# Nanobody swaps against a bacterial DUF2442 domain-containing protein

Target, a bacterial DUF2442 domain-containing protein: MLHLIDAKYVSDYRIWVSFDDGSDGVVNLSNLLKGPIFEPLKEFDQFKAFTVDPELETVVWSNGADLAPEFLKAHLEPNH

Starting nanobody (both chains are numbered sequentially): QVQLVESGGGLVQAGGSLRLSCAASGSVSDIELSGWYRQAPGKERELVAAIIMDNGRTYYADSVKGRFTISRDNAKNTVYLQMNSLKPEDTAVYYCAATVVTELKRYWGQGTQVTVSS

Modelled complex:
């Protein structure tokens, strides 16, 4: 049910995300890039190259990694 | 800093149309995402429509799909909500919002009342 509207790189392994329920915020992924498909994303050039896939409506990388909108929302940083 | 001013609200009969405008001023080139929210009495503010400023991609809540259209005029720094086939359920205060990701901040307008009579 939850879909991602937009995402942008912020800094380090932090991305800003916006959802179709009207919420938004920043997720720090530095400790969440675990497993073989995510390991290449520890290189910043690879990490920053995510897109929002219009079909999946979530963050994807060219190597096939993706992150579910619910996962991203559950890991939003507290306000400031 | 971004300032947002809504206009275009009013009273309209069911089946009618209204066009809301949201004029932005200040650091308008920094806006990543613009949107319209609404809040009916006794309800939480909900997202109605959004537009991504750099590629023009749009989103609509299921309750308004096919009836509402969000658009923009970059020369006027204005975002619009065309509301057609209005229903009494659409009655709410409508708020324009703009997100500046470089500031990690969402700016809000003052709101404009839309009342749809049956």
């Amino acid at each position: 049910m939850l879909h991602l509207i937009d995402a942008k790189y912020v800094s380090d392994y932090r991305i800003w995300v916006s959802f179709d329920d009207g919420s938004d915020g920043v997720v720090n992924l530095s400790n969440l890039l675990k497993g073989p498909i995510f390991e290449p994303l520890k290189e910043f050039d690879q990490f920053k190259a995510f897109t929002v896939d219009p079909e999946l409506e979530t963050v994807v990388w060219s190597n096939g990694a993706d992150l579910a909108p619910e996962f991203l929302k559950a890991h939003l940083e507290p306000n400031h | 800093q971004v300032q947002l001013v809504e206009s275009g609200g009013g009273l309209v009969q069911a089946g009618g149309s209204l066009r809301l405008s949201c004029a932005a001023s200040g650091s308008v080139s920094d806006i990543e995402l613009s949107g319209w929210y609404r809040q009916a009495p006794g309800k939480e503010r909900e997202l109605v429509a959004a537009i991504i400023m750099d590629n023009g991609r749009t989103y609509y809540a299921d309750s308004v799909k096919g009836r509402f259209t969000i658009s923009r005029d970059n020369a006027k720094n204005t975002v619009y909500l065309q509301m057609n086939s209005l229903k009494p359920e659409d009655t709410a205060v409508y708020y324009c919002a703009a997100t500046v990701v470089t500031e990690l901040k969402r700016y809000w307008g003052q709101g404009t009342q839309v009342t749809v009579s049956s």

All structures and binding outcomes here are computer predictions, and none has been measured.

## Y59R

Q: What does Y59R, in the nanobody's CDR2, do to the starting design?

A: The mutant ranks far lower. Y59 lies against target I5 and D20, whereas the arginine version has no reliable docking position. Losing the flat aromatic surface may be costly in this setting. The starting sequence remains the working design.

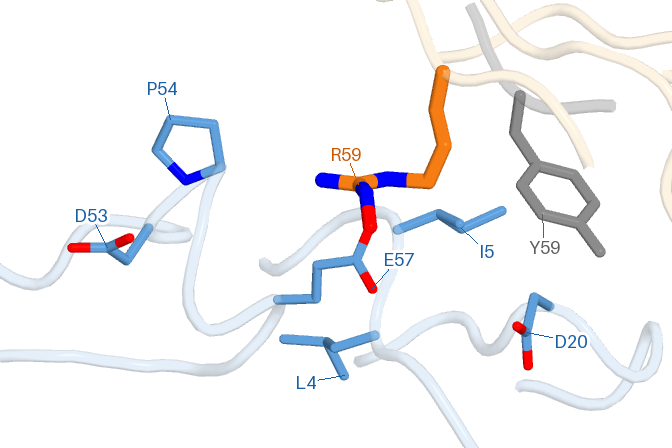
Y59R near target I5, D20 and E57, with the old side chain gray, the new one orange and target residues blue. In every panel, a dashed line is a polar contact in that particular model; the text counts only contacts that most of the models share.

## L33Y, D54S and Y59R

Q: How does Y59R fare alongside L33Y in CDR1 and D54S in CDR2?

A: The trio is predicted to be very damaging. Originally, L33 touches target W16, D54 forms a salt bridge with target K8, and Y59 meets target I5 and D20. The mutant cannot be placed with confidence. Since Y59R alone does the same, little can be said about its companions.

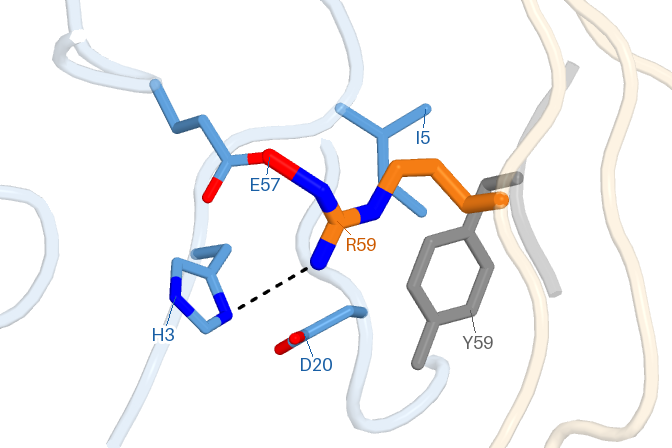
Y59R beside target H3, I5, D20 and E57.

## T99S and R106S

Q: What if CDR3 takes serine twice, through T99S and R106S?

A: This mutant comes out far behind in the prediction. T99 rests on target W16, while R106 hydrogen-bonds to the backbone of target G22 and pairs with target D24. Short, neutral serine cannot replace arginine's reach or charge, which may explain why no convincing complex emerges, though T99S could also contribute.

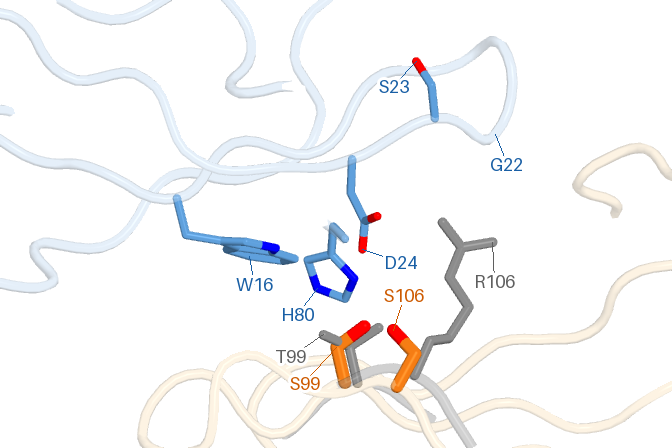
R106S and T99S with target W16, G22 and D24.

## E32N and R106K

Q: How does E32N in CDR1 combine with R106K in CDR3?

A: The pair is predicted to boost binding. E32 contacts target K8 and W16 but holds a negative charge near target D6. Neutral N32 only grazes D6 and K8, presumably easing that repulsion. K106 keeps the salt bridge to target D24, here without the hydrogen bond to target G22. Binder V101 also gains contact with target K8, and binder L104 with target V10. The credit cannot be divided, and both swaps enter the working design.

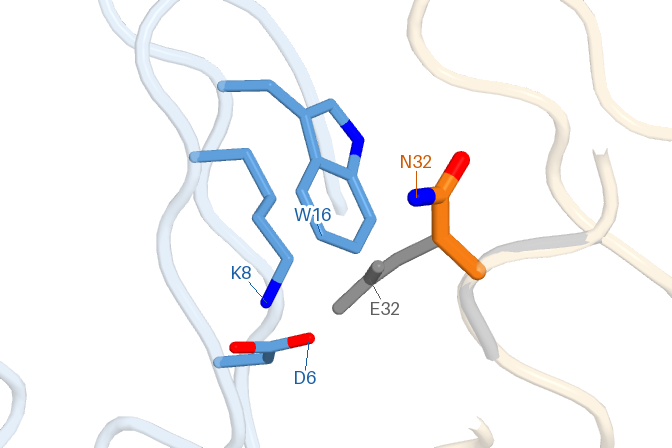
E32N among target D6, K8 and W16.

## T99N

Q: What comes of T99N in CDR3?

A: The mutant ranks higher. Like threonine, asparagine sits against target W16, but it adds a hydrogen bond to target D24. Its amide can donate a hydrogen to the carboxylate, a plausible source of the gain. N99 joins the working design.

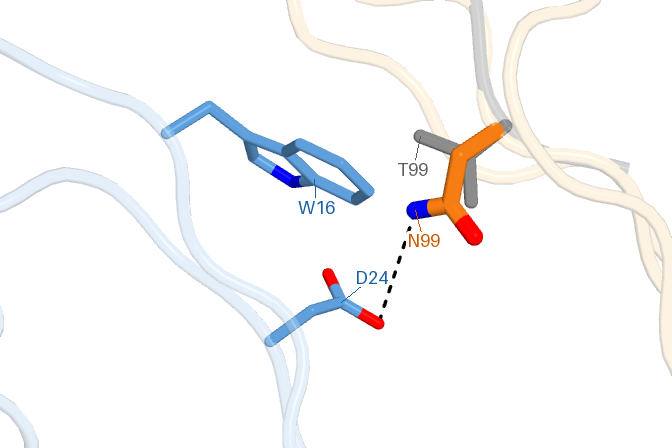
T99N next to target W16 and D24.

## D54E

Q: Does D54E, which lengthens an acidic side chain in CDR2, matter?

A: It is predicted to be tolerated, with about the same rank. Aspartate and glutamate each form a salt bridge with target K8, whose flexible side chain can probably accommodate either length. The working design keeps D54.

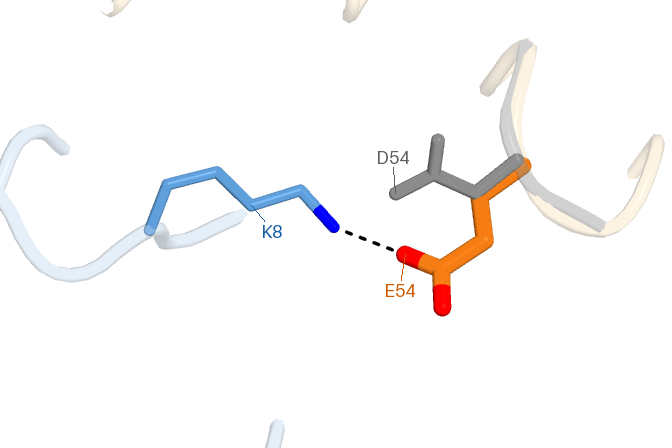
D54E and target K8.

## I52V and D54A

Q: What happens when I52V and D54A trim CDR2?

A: The prediction is essentially level. I52 contacts target I5 and D6, while V52 reaches only D6, and binder L33 picks up contact with I5. A54 gives up the salt bridge and scarcely brushes target K8. That bridge therefore seems dispensable, at least in this combination. Neither swap is kept.

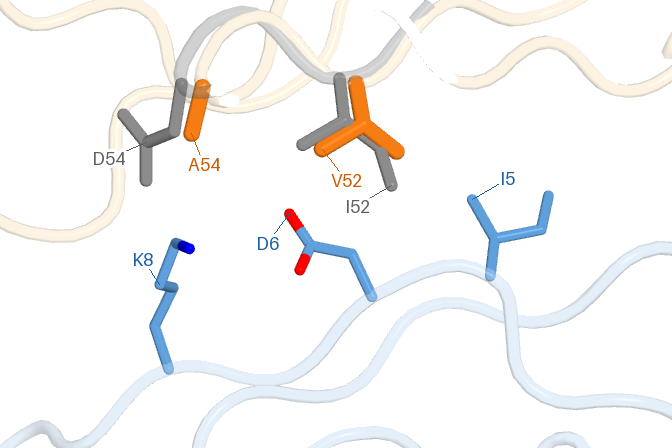
I52V and D54A with target I5, D6 and K8.

## M53L, D54E and Y59R

Q: How do M53L, D54E and Y59R work together in CDR2?

A: The mutant is far inferior by the score. Position 53 makes no lasting target contact with either side chain, and E54 loses the bridge to target K8. R59 retains tyrosine's contact with target I5 and adds a salt bridge to target E57. These contacts do not readily explain so large a drop, and the working design stands.

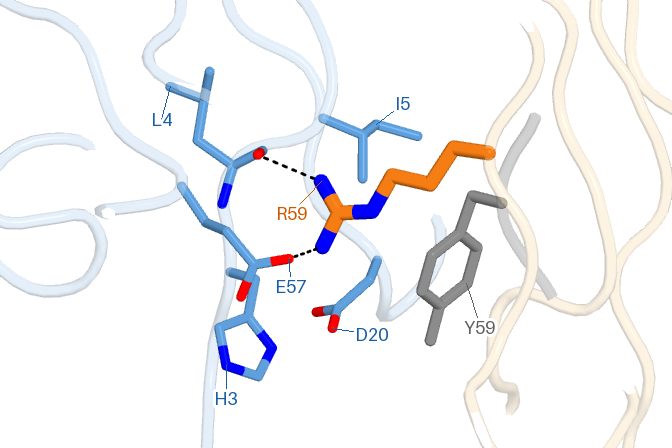
Y59R with target L4, I5, D20 and E57.

## S34V, Y59R and T102A

Q: What about Y59R in CDR2 with S34V in CDR1 and T102A in CDR3?

A: This combination comes out ahead in the prediction. Where Y59 simply touches target I5, R59 lies along both I5 and target E57, forms a salt bridge with E57 and hydrogen-bonds to the backbone of target L4. Arginine's long stem and charged tip suit this mixed patch.

Positions 34 and 102 have no steady contact before or after. Given the earlier results with Y59R, they may help indirectly by shaping the binder, but no mutant isolates their roles. All three swaps pass into the working design.

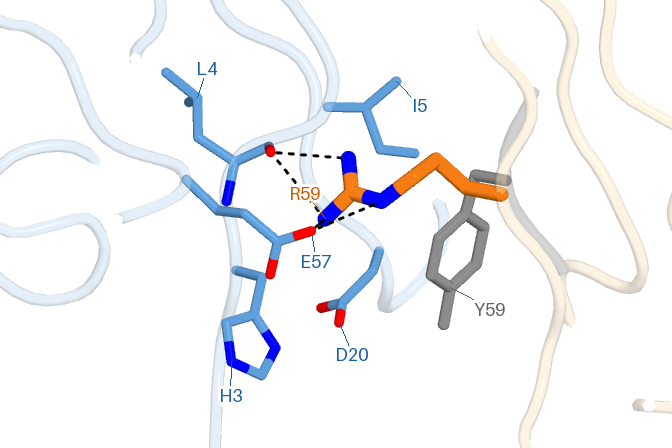
Y59R facing target L4, I5 and E57.

## N99M and V101L

Q: What is the effect of N99M and V101L in CDR3?

A: They are predicted to diminish binding sharply. N99 touches target W16 and bonds to target D24, while V101 fits against target K8 and W16. The mutant finds no dependable pose. Methionine cannot donate asparagine's hydrogen bond and leucine may crowd the site, so either could be responsible.

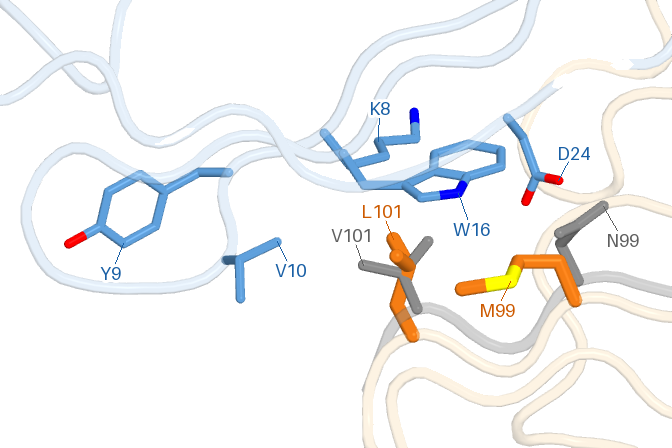
V101L and N99M around target K8, W16 and D24.

## N32Q and V101I

Q: How does the nanobody respond to N32Q in CDR1 and V101I in CDR3?

A: It ranks lower. Unlike the barely engaged N32, Q32 hydrogen-bonds to target D6 and presses on target K8 and W16. I101 keeps valine's contact with W16 but loses K8. The enlarged side chains may compete for the same patch. The working design is unchanged.

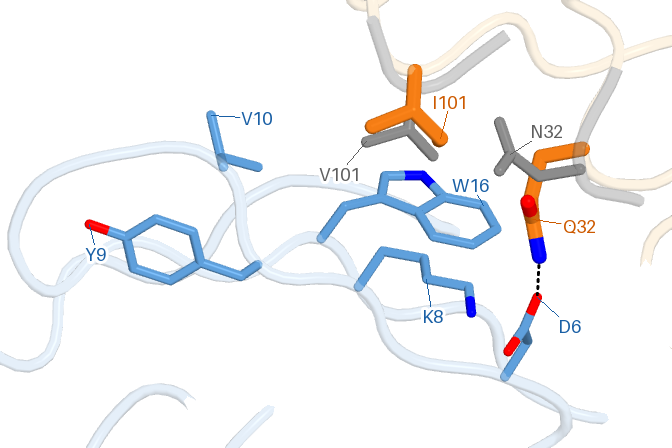
V101I and N32Q near target D6, K8 and W16.

## K106A

Q: What does K106A do in CDR3?

A: The swap is predicted to be severely damaging. In the current working design, K106 forms a salt bridge with target D24 and also a hydrogen bond to the backbone of target G22. Alanine can supply neither, and the predicted placement becomes unreliable. Together with the R106S mutant, this suggests that a long, positive side chain here anchors the interface.

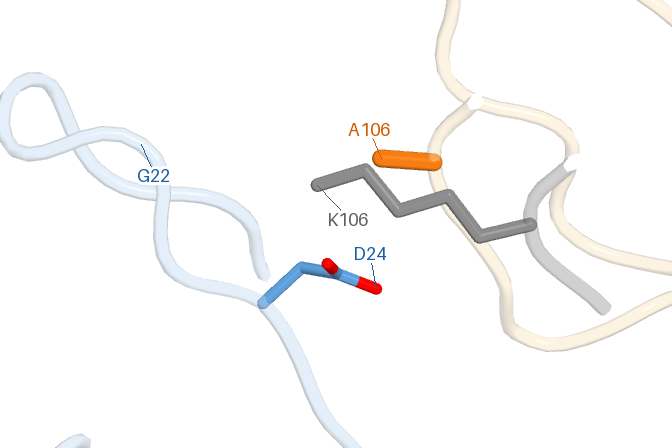
K106A opposite target G22 and D24.

## L33F and V101L

Q: Where do L33F in CDR1 and V101L in CDR3 leave the design?

A: It falls far behind in the prediction. L33 and V101 both lean on target W16, with V101 also meeting target K8. The mutant yields no trustworthy binding arrangement. Both replacements stay hydrophobic, so the likelier problem is size or shape, though neither is tested alone.

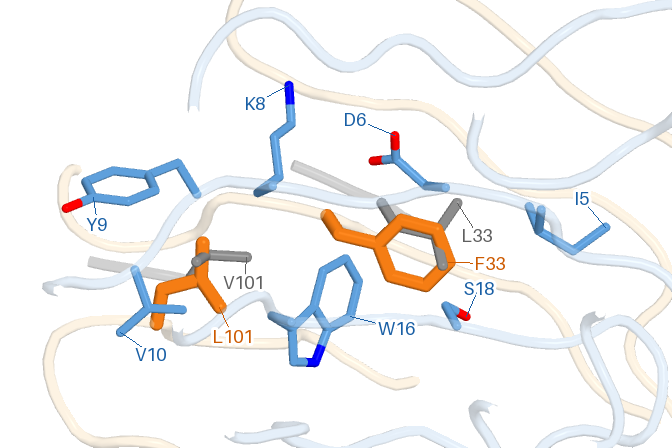
V101L and L33F with target I5, K8 and W16.

## L33F and I52Q

Q: And if L33F in CDR1 is paired with I52Q in CDR2?

A: The result is greatly inferior by the score. F33 contacts target I5 instead of W16, and Q52 only skims I5, where isoleucine meets both I5 and target D6.

The whole binder shifts. Its N99 gains hydrogen bonds to target D6 and S18, and its V101 reaches D6. However, framework Y37 loses its hydrogen bond to target G22, framework L47 leaves G22, and binder D54 parts from target K8. The new contacts apparently cannot compensate, and the working design stays.

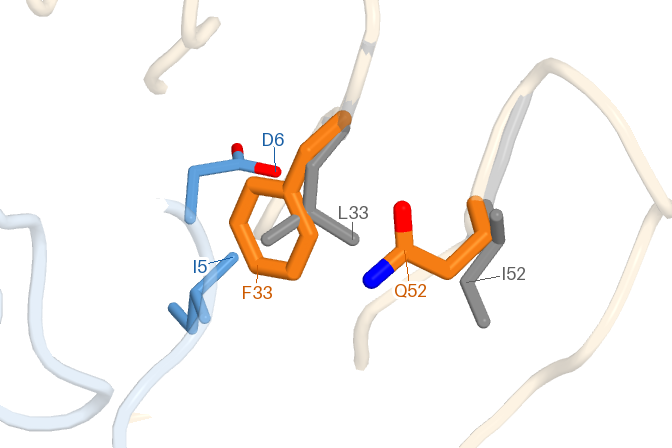
L33F and I52Q near target I5 and D6, with the old binder laid onto the new pose.

## N32H, M53L and R59Y

Q: What follows from N32H in CDR1 with M53L and R59Y in CDR2?

A: The mutant ranks below the working design. H32 bonds to target D6 and contacts target K8 and W16, much more engagement than N32 has. Position 53 still has no stable contact. Y59 keeps target I5 and touches target D20, bonding to its backbone, but forfeits arginine's links to target L4 and E57. That trade may be unfavorable, although the other swaps could share the blame.

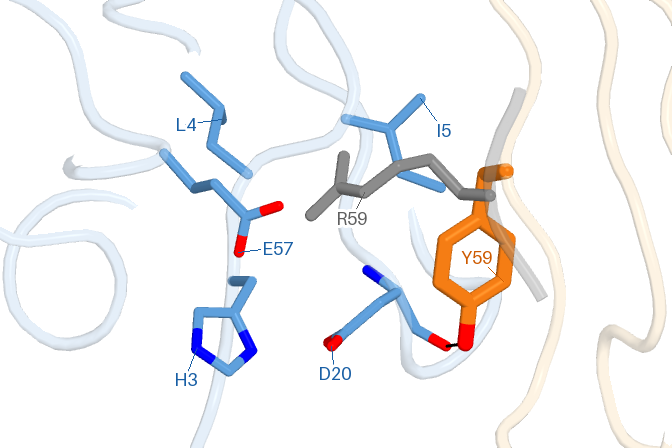
R59Y among target L4, I5, D20 and E57.

## L33D

Q: What does L33D, an acidic swap in CDR1, bring?

A: It is predicted to diminish binding. Leucine's contact with target W16 gives way to a negative charge near target D6, probably a poor exchange. Binder N32 gains hydrogen bonds to target D6 and K8, and binder L104 reaches W16. Meanwhile, binder R59 stops lying against target E57, and binder N99 and K106 lose their hydrogen bonds to target D24 and G22, respectively. L33 stays.

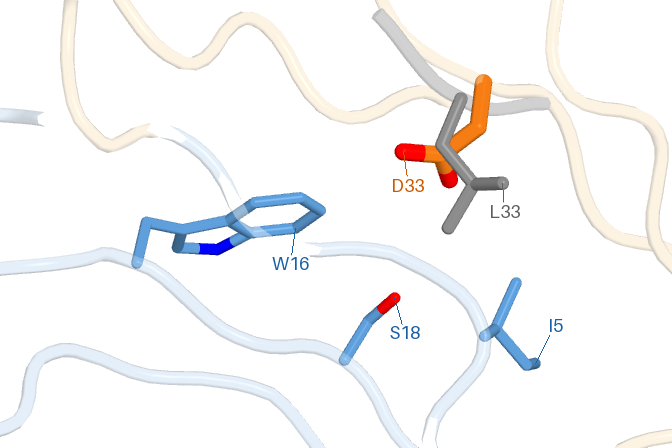
L33D beside target I5, W16 and S18.

## A50L and R59K

Q: How do A50L and R59K in CDR2 perform?

A: The pair ranks much lower. L50 sits against target I5, which alanine hardly reaches, and framework L47 gains contact with target D21. K59 preserves the I5 contact and the salt bridge to target E57, but loses the close fit along E57 and the bond to the backbone of target L4. Lysine's smaller tip or crowding by leucine could be at fault. Neither swap is adopted.

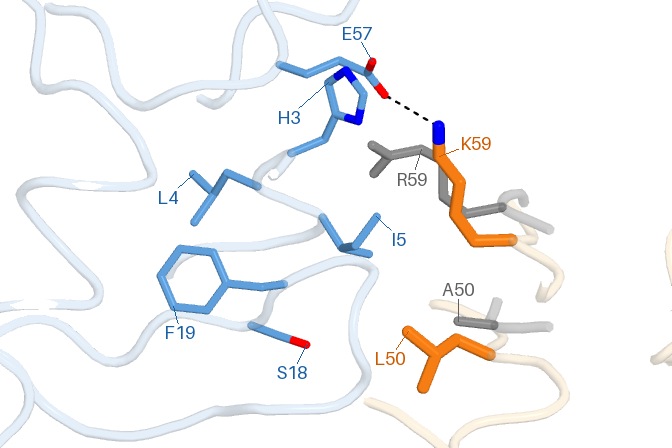
R59K and A50L with target L4, I5 and E57.

## N99S

Q: What does N99S change in CDR3?

A: The mutant comes out behind in the prediction. Serine, like asparagine, touches target W16 and hydrogen-bonds to target D24, so local contacts do not explain the drop. Farther away, binder R59 loses its bond to target L4 and its snug contact with target E57. The shorter side chain may subtly alter how the nanobody sits. N99 is retained.

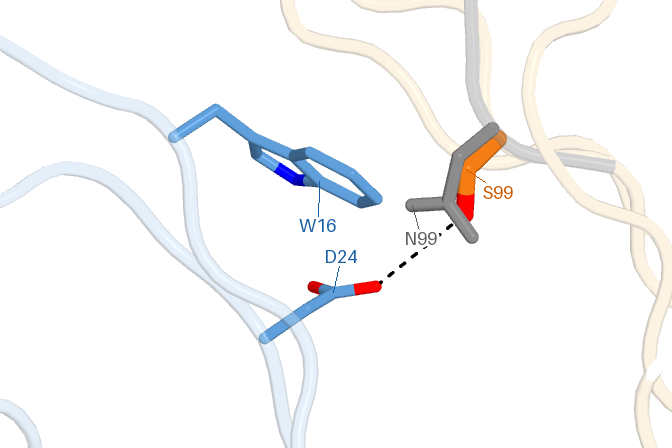
N99S alongside target W16 and D24.

## What the predictions favor

The best design carries E32N, S34V, Y59R, T99N, T102A and R106K. It ranks far higher than the start and has a confidently predicted interface.

Its sequence: QVQLVESGGGLVQAGGSLRLSCAASGSVSDINLVGWYRQAPGKERELVAAIIMDNGRTRYADSVKGRFTISRDNAKNTVYLQMNSLKPEDTAVYYCAANVVAELKKYWGQGTQVTVSS

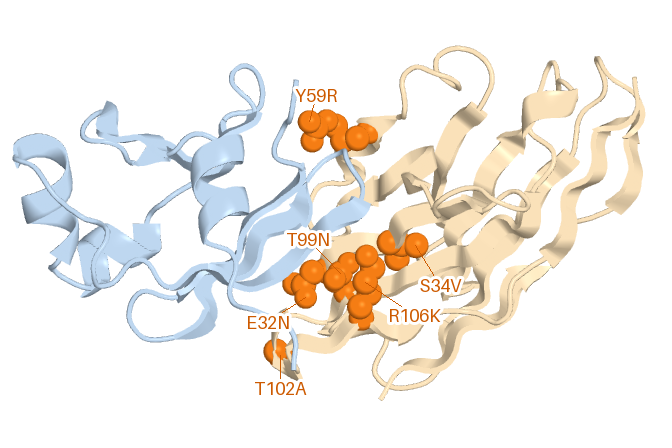
The whole final complex, with the target pale blue, the binder pale orange and side chains that differ from the start as orange spheres.

The predictions favor a long, positive side chain at binder position 106 and asparagine at 99, both addressing target D24. Around target W16, they favor the modest hydrophobic side chains of binder L33 and V101. Binder L104 covers target V10 and V26, I52 meets target I5 and D6, and framework Y37 and L47 hold the region around target G22.

Arginine at binder position 59 suits target L4, I5 and E57, but comes out ahead only in the company of V34 and A102. The salt bridge from binder D54 to target K8 appears optional.

The predictions argue against stripping the charge from binder position 106 or placing acids near target D6, where neutral N32 seems a better neighbor. Every mutant with a larger residue at binder position 33 or 101 also ranks lower, though always with other swaps present. Extra contacts alone are a poor guide, since several mutants gain them and still fall behind.